A Helical Minibinder on a SWIM-Type Domain

The surface covered by the binder was formed mostly by helices, with a strand and nearby loops along one edge. Methionine, leucine, isoleucine and phenylalanine side chains gave it a nonpolar character, interspersed with charged groups. It belonged to a SWIM-type domain-containing protein from Candidatus Nitrosocosmicus sp. SS, and the binder was a 63-residue miniprotein that laid two helices across it. All structures and effects on binding described here are a prediction model's presumably sensible guesses, and none was measured.

Target sequence: MAIFESVYQKIKLAAEQKGKTLQDYVNETLLMNVERDEFLKIFAPNLSLEYVANNTIFLHDEKQNKTITIKLRYHEDSSCDDGFEIFCEQDESIECLHVRFTMALPELIKLNLKRSKQRLEGWKNYTEMNTRPSGQI

Starting binder sequence: MSELEKIVERILASLRRQIDRFIESAKKNGMSEESVKKLANFYDRIHEANAPYLHLLLIELEQ

Predicted starting complex, target first:
Amino acid sequence: MAIFESVYQKIKLAAEQKGKTLQDYVNETLLMNVERDEFLKIFAPNLSLEYVANNTIFLHDEKQNKTITIKLRYHEDSSCDDGFEIFCEQDESIECLHVRFTMALPELIKLNLKRSKQRLEGWKNYTEMNTRPSGQI
Amino acid sequence: MSELEKIVERILASLRRQIDRFIESAKKNGMSEESVKKLANFYDRIHEANAPYLHLLLIELEQ
Repeated sequence: MAIFESVYQKIKLAAEQKGKTLQDYVNETLLMNVERDEFLKIFAPNLSLEYVANNTIFLHDEKQNKTITIKLRYHEDSSCDDGFEIFCEQDESIECLHVRFTMALPELIKLNLKRSKQRLEGWKNYTEMNTRPSGQI
Repeated sequence: MSELEKIVERILASLRRQIDRFIESAKKNGMSEESVKKLANFYDRIHEANAPYLHLLLIELEQ
């Protein structure tokens, strides 16, 4: 319940920043998740998210019975001016169905924020402390 | 906070550009105007929800 109260206050603040009631803000988020799943079952019925790891999104392609590797190419290593580009390693493409499916995933947004935050923190720690965690945990 | 807000804006702009490229490609590849409109509307709605989601994540991370 302590986690619930903390989450409540964060959601309330976010709703206020957008000029929305808490109820409207929550309902929009929940409704969008349902609509997303329904659309993706029609648009790309053979694709699903397997998992996310190490700046990589792994999809299952049921038609190929394969795991598809989706990479985020950051703006310094891509033609994208504004940050990241979604790239399918199998198709060597930024425009294939796997990429288009990934564009609708909330996990894409979360991964991008995590990566950007890690880069910002790395920049702030430019002098890098030489302390390393032992055990490689 | 302004650094993290700039990150949010950059993520949203980058994804907007990629969605727009996808929709334009669908038009060029002969998808019907009605189907393109439905597809664009769906991704527009998805993208509209991305900002609230990012702000929630950002607020949580700053705690």

Every change was made in the binder. Each mutant was built on, and compared with, the best design so far, called the incumbent.

S14F, in the first helix, caused a large predicted loss of affinity. The serine had rested against target D82 and F84 and formed a hydrogen bond to the F84 backbone. Phenylalanine still touched F84 but could not supply that bond, and binder Q18 also lost its bonds to the backbone of target F84 and I86. The rigid ring probably disturbed the fit along this polar edge.

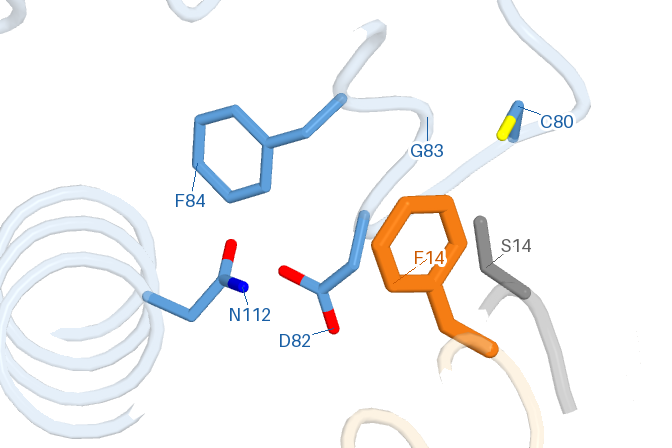
S14F beside target D82, G83 and F84, with the old side chain gray, the new one orange and target residues blue. In every panel, a dashed line is a polar contact in that particular model; the text follows the consensus of the predictions, so the two can differ.

L56T, in the second helix, left predicted affinity about the same. Leucine had touched target I11, whereas the shorter threonine found no lasting partner, and binder I59 lost contact with target K10. These contacts apparently contributed little. The starting design remained the incumbent.

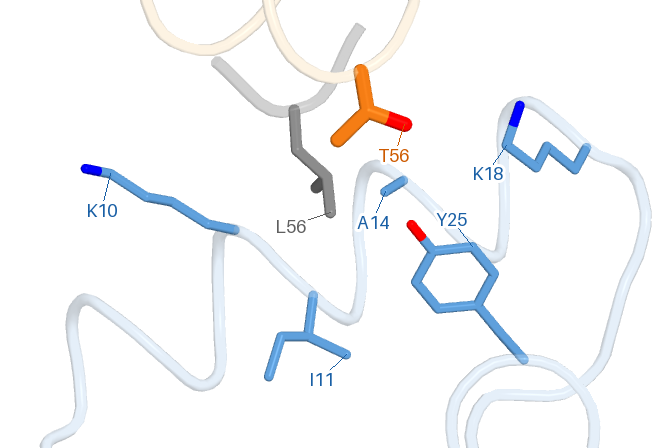
L56T near target K10, I11 and A14.

The mutant F22Q/N50D/P52W was expected to reduce affinity. Q22 preserved the phenylalanine's contacts with target R100 and M103 and added hydrogen bonds to R100 and the E95 backbone. D50 stayed against target I109, while W52 exchanged the proline's contact and backbone hydrogen bond with target Y25 for contacts with A14 and K18. Binder L15 lost target M103 and L108 and met I109 instead. The added hydrogen bonds did not ensure a gain, and no single change could be blamed.

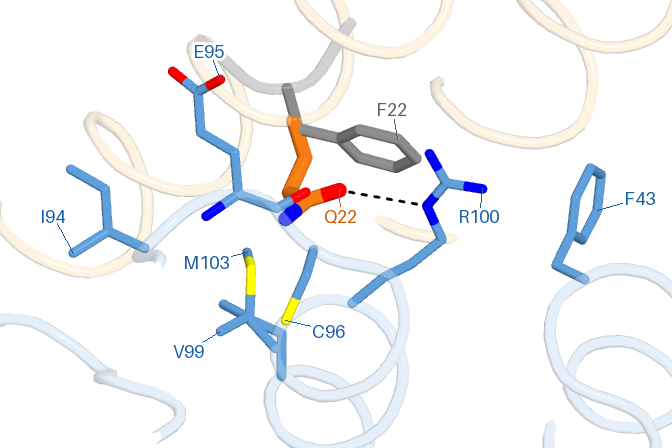
F22Q among target E95, R100 and M103.

With L15M, predicted affinity decreased sharply. This first-helix leucine had sat among target F84, M103 and L108. Methionine kept F84 and M103 but reached I109 in place of L108, and binder Y43 lost target A104. Since both side chains are nonpolar, the site seemed sensitive to shape, perhaps preferring a compact branched tip to a flexible chain.

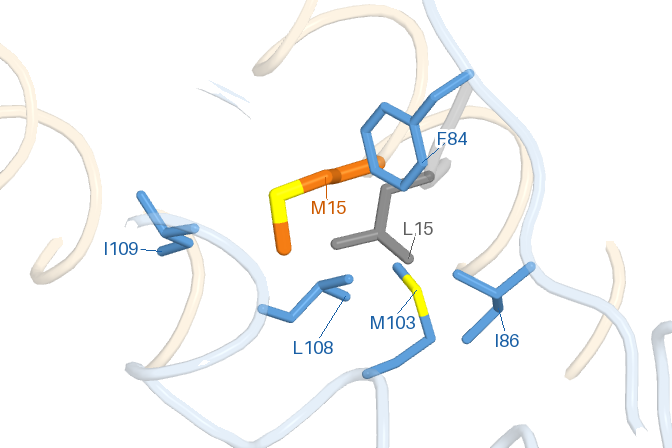
L15M among target F84, M103, L108 and I109.

A large predicted loss also followed R45L/P52Y/L57I, all in the second helix. Originally R45 had formed a salt bridge with target E35, P52 had met Y25, and L57 had lain against K110 and L113. Leucine could not preserve the salt bridge, but the mutant could not be placed reliably on the target, so the cause remained unresolved.

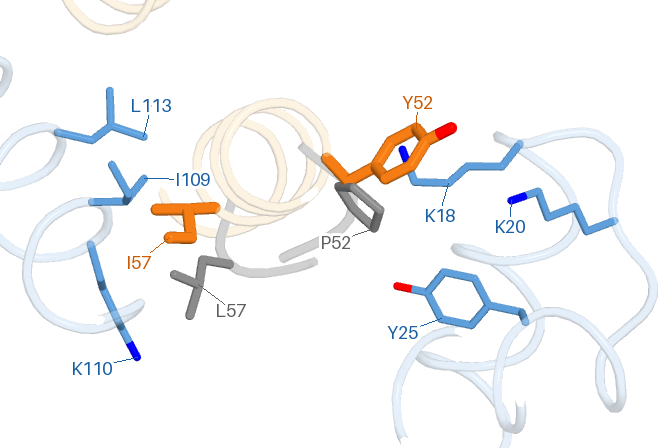
P52Y and L57I, with target K18, Y25, K110 and L113.

L15I/R45K/L58M was expected to reduce affinity greatly. Isoleucine at position 15 kept target F84 and L108 but traded M103 for I109. K45, although still positive, did not sustain the salt bridge to target E35, and M58 lost the leucine's marginal contact with L113. Binder Y53 and L57 also parted from target I109 and L113, respectively. Chemically conservative changes had together rearranged the contacts of both helices.

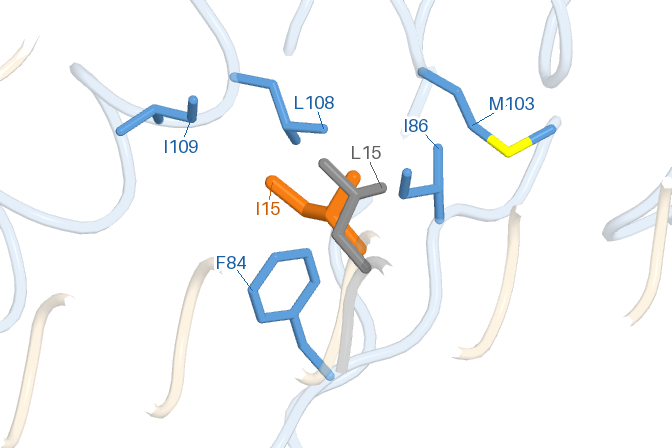
L15I among target F84, M103, L108 and I109.

Predicted affinity hardly moved with K38A/E60L/L61E, and the incumbent was retained. Position 38 had no stable target contact before or after, and L60 gave up the glutamate's contact with target K10. E61 replaced the leucine's packing against target L113 and K117 with a salt bridge to K117. This end of the second helix appeared tolerant, although opposing effects might have cancelled.

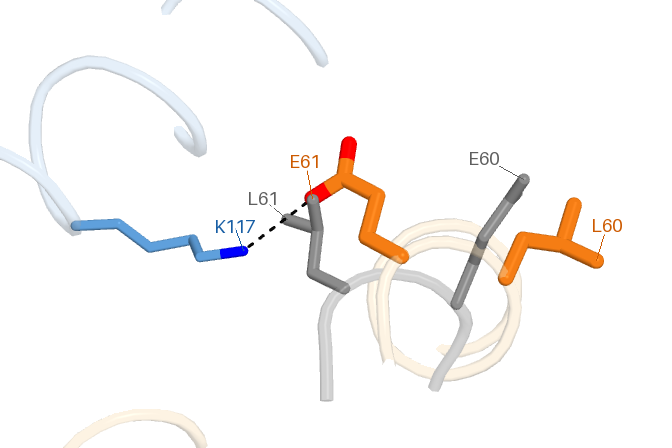
L61E and E60L with target K117, the old binder laid onto the new pose.

For L15V/L56K/E60D, the outcome was a large predicted loss. The original residues had touched the target's F84, M103 and L108 cluster, its I11 and its K10, respectively, but the mutant's contacts were too uncertain to interpret. Positions 56 and 60 had tolerated other substitutions, making the undersized valine a plausible but unproven cause.

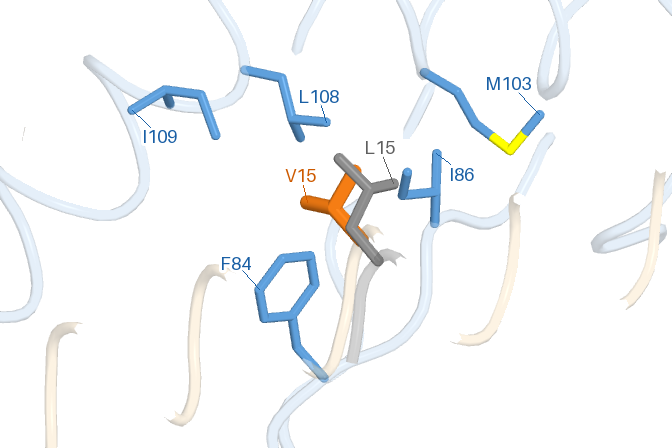
L15V with target F84, M103 and L108.

S14R/F22L/L61M increased predicted affinity and became the incumbent. R14 left the serine's partners, target D82 and F84, and reached H75. L22 retained target R100 and M103 while adding E95 and V99, and M61 preserved the contacts with L113 and K117. Binder Q18 kept its hydrogen bond to the target I86 backbone, exchanged F84 for I94, and gained contact with M103. The first helix may have settled better along this edge, though the credit could not be divided. The serine's bond to target F84 was evidently dispensable here, as was the contact of binder L15 with target L108, which also disappeared.

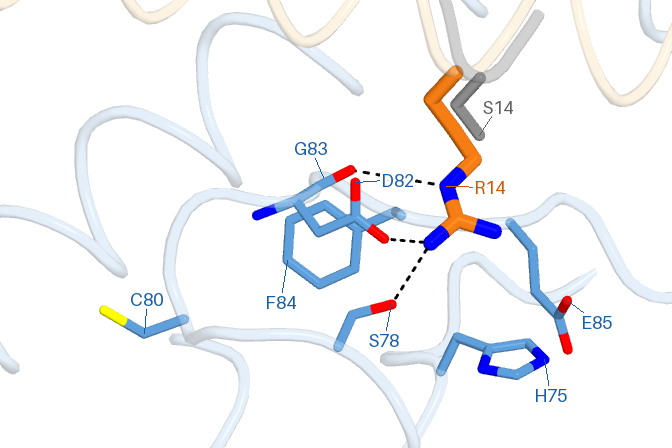
S14R near target H75, D82 and F84.

On this new background, L57E was expected to reduce affinity severely. The leucine had covered target I109, K110 and L113, but glutamate touched only K110, without forming a salt bridge. Binder R21 meanwhile switched its salt bridge from target E95 to E85. A neighboring lysine was probably poor compensation for placing a charge against nonpolar side chains.

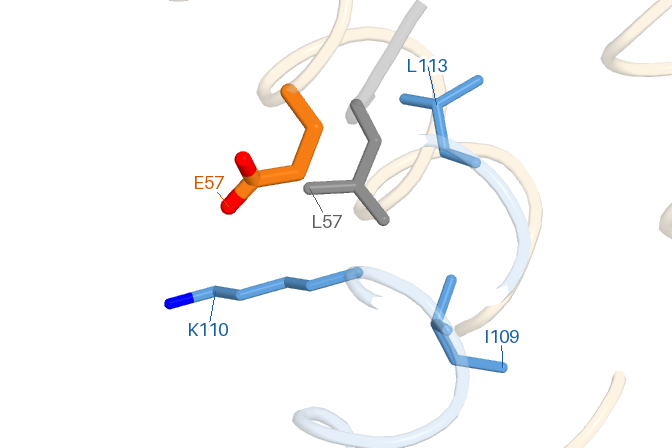
L57E beside target I109, K110 and L113.

Predicted affinity decreased steeply with I11Y/R45Y/P52Y. Binder I11 had fitted against target N112, L113 and S116, R45 had paired with E35, and P52 had met Y25. The tyrosines may have crowded the interface or cost an important charge pair, but no trustworthy binding arrangement emerged to distinguish these possibilities.

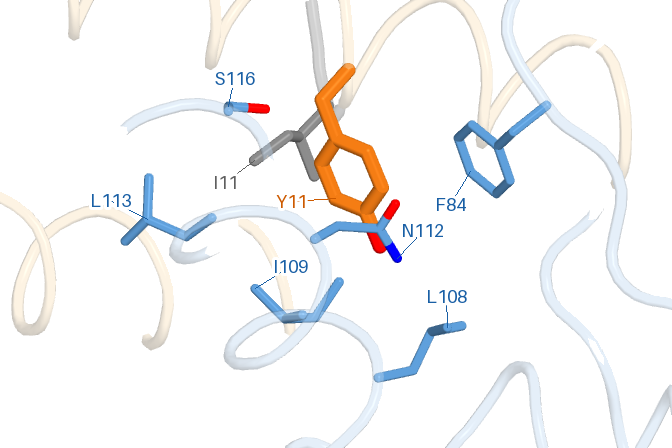
I11Y with target N112, L113 and S116.

The single change L54D brought a large predicted loss. Like L57, this second-helix leucine had rested on target I109 and L113. The mutant's position on the target was uncertain, but the likely explanation was that aspartate removed nonpolar surface and introduced a charge that would be costly to shield from water.

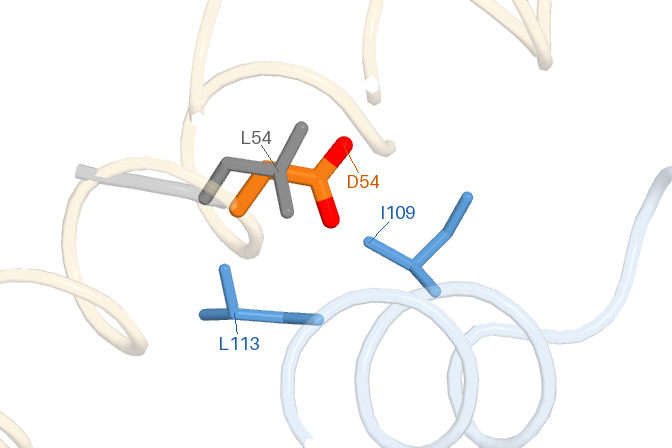
L54D with target I109 and L113, the mutant laid onto the earlier design's pose.

R14K/L22F/E62D was also expected to reduce affinity greatly. R14 had touched target H75, L22 had lain among E95, V99, R100 and M103, and E62, in the binder's tail, had no persistent partner. No dependable model of the complex was obtained. Phenylalanine had been accommodated at position 22 in the starting design, so its effect, if any, may have depended on the other residues.

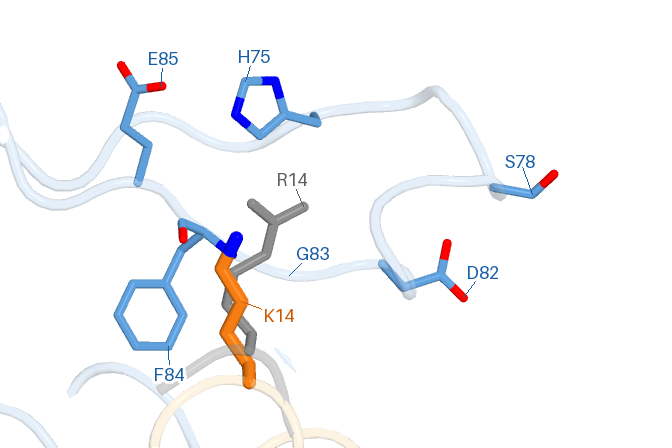
R14K with target H75, D82 and F84.

P52D gave a predicted gain and was carried forward as the incumbent. The proline's contact and backbone hydrogen bond with target Y25 disappeared, and aspartate instead lay against target K18 and formed a salt bridge with it. Binder I46 gained target A104, while binder I11 lost S116. Charge complementarity probably helped, since the uncharged tryptophan had also reached K18, within a combined mutant, without a net benefit. Removing proline may also have eased the local helical backbone.

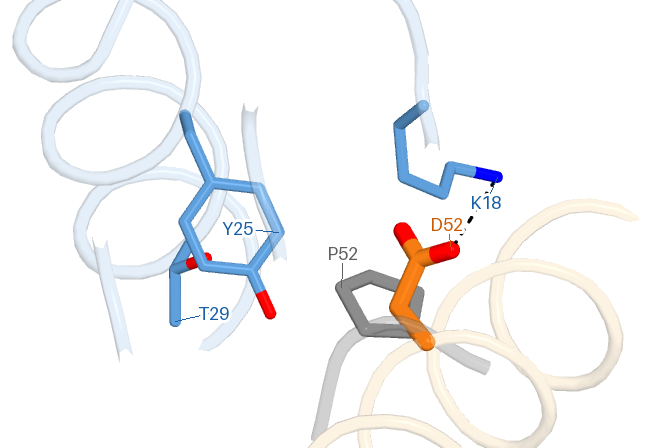
P52D near target K18, Y25 and T29.

E3D/L4M/I46V made no appreciable difference to predicted affinity and was not adopted. Near the start of the first helix, D3 kept target L120 and added a salt bridge to K124, while M4 maintained contact with K117. In the second helix, the smaller V46 kept target M32 but lost R36 and A104. The salt bridge may have offset the reduced packing, or both may have mattered little.

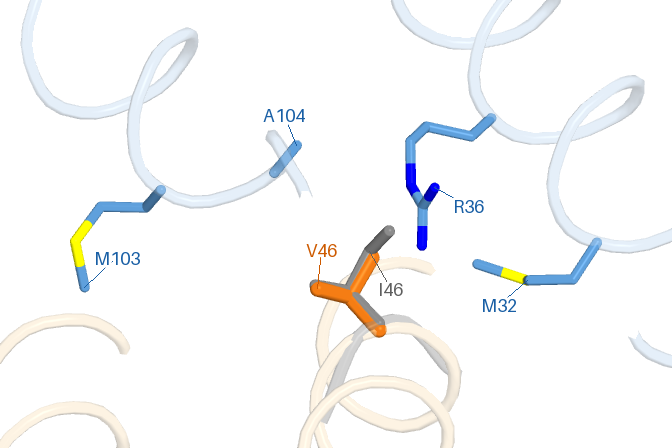
I46V with target M32, R36 and A104.

With N50A, predicted affinity decreased markedly. Alanine touched target I109 just as asparagine had, so the local contact did not explain the result. Across the interface, however, binder L15 lost target M103, and Q18 lost its hydrogen bonds to the I86 and I94 backbone. The asparagine may have helped to hold the two helices in position.

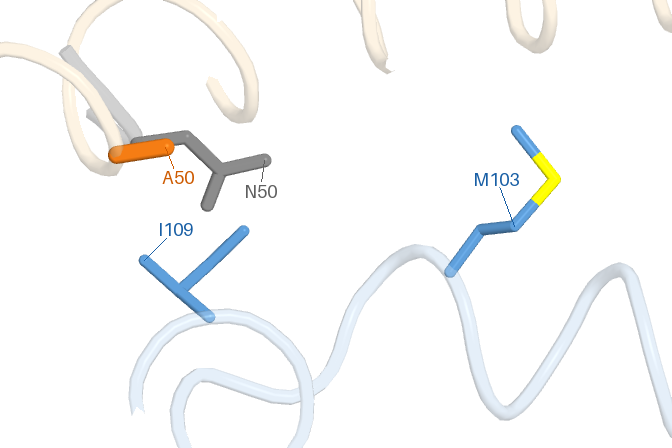
N50A with target M103 and I109.

The best design overall was therefore S14R/F22L/P52D/L61M, with a confidently modelled interface and a large predicted gain over the start.

Final binder sequence: MSELEKIVERILARLRRQIDRLIESAKKNGMSEESVKKLANFYDRIHEANADYLHLLLIEMEQ

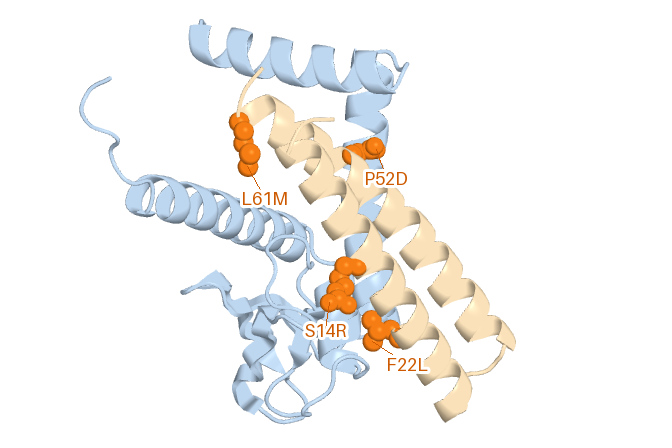
The final complex, with the target pale blue, the binder pale orange and the side chains that differ from the start as orange spheres.

For this target, the predictions favored a closely fitted nonpolar center with polar partners at its edges. The clearest requirements were binder L15 near target M103, L54 and L57 against the I109 and L113 patch, and asparagine in preference to alanine at position 50. Aspartate was favored at position 52, opposite target K18. R14, L22 and M61 were favored as a set, although R14 had no lasting target contact in the final model.

The favored designs also retained binder Q18 bonded to the target backbone, I11 against target L113, and R45 paired with target E35, though none of these was tested alone. Binder L39, F42 and Y43, never varied, supplied further nonpolar and aromatic cover around target F39, R100 and A104. Positions 3, 4, 38, 46, 56, 60 and 61 appeared more forgiving in the combinations that left predicted affinity unchanged. The predictions argued against acidic residues at 54 or 57, phenylalanine at 14, and even seemingly conservative replacements of L15.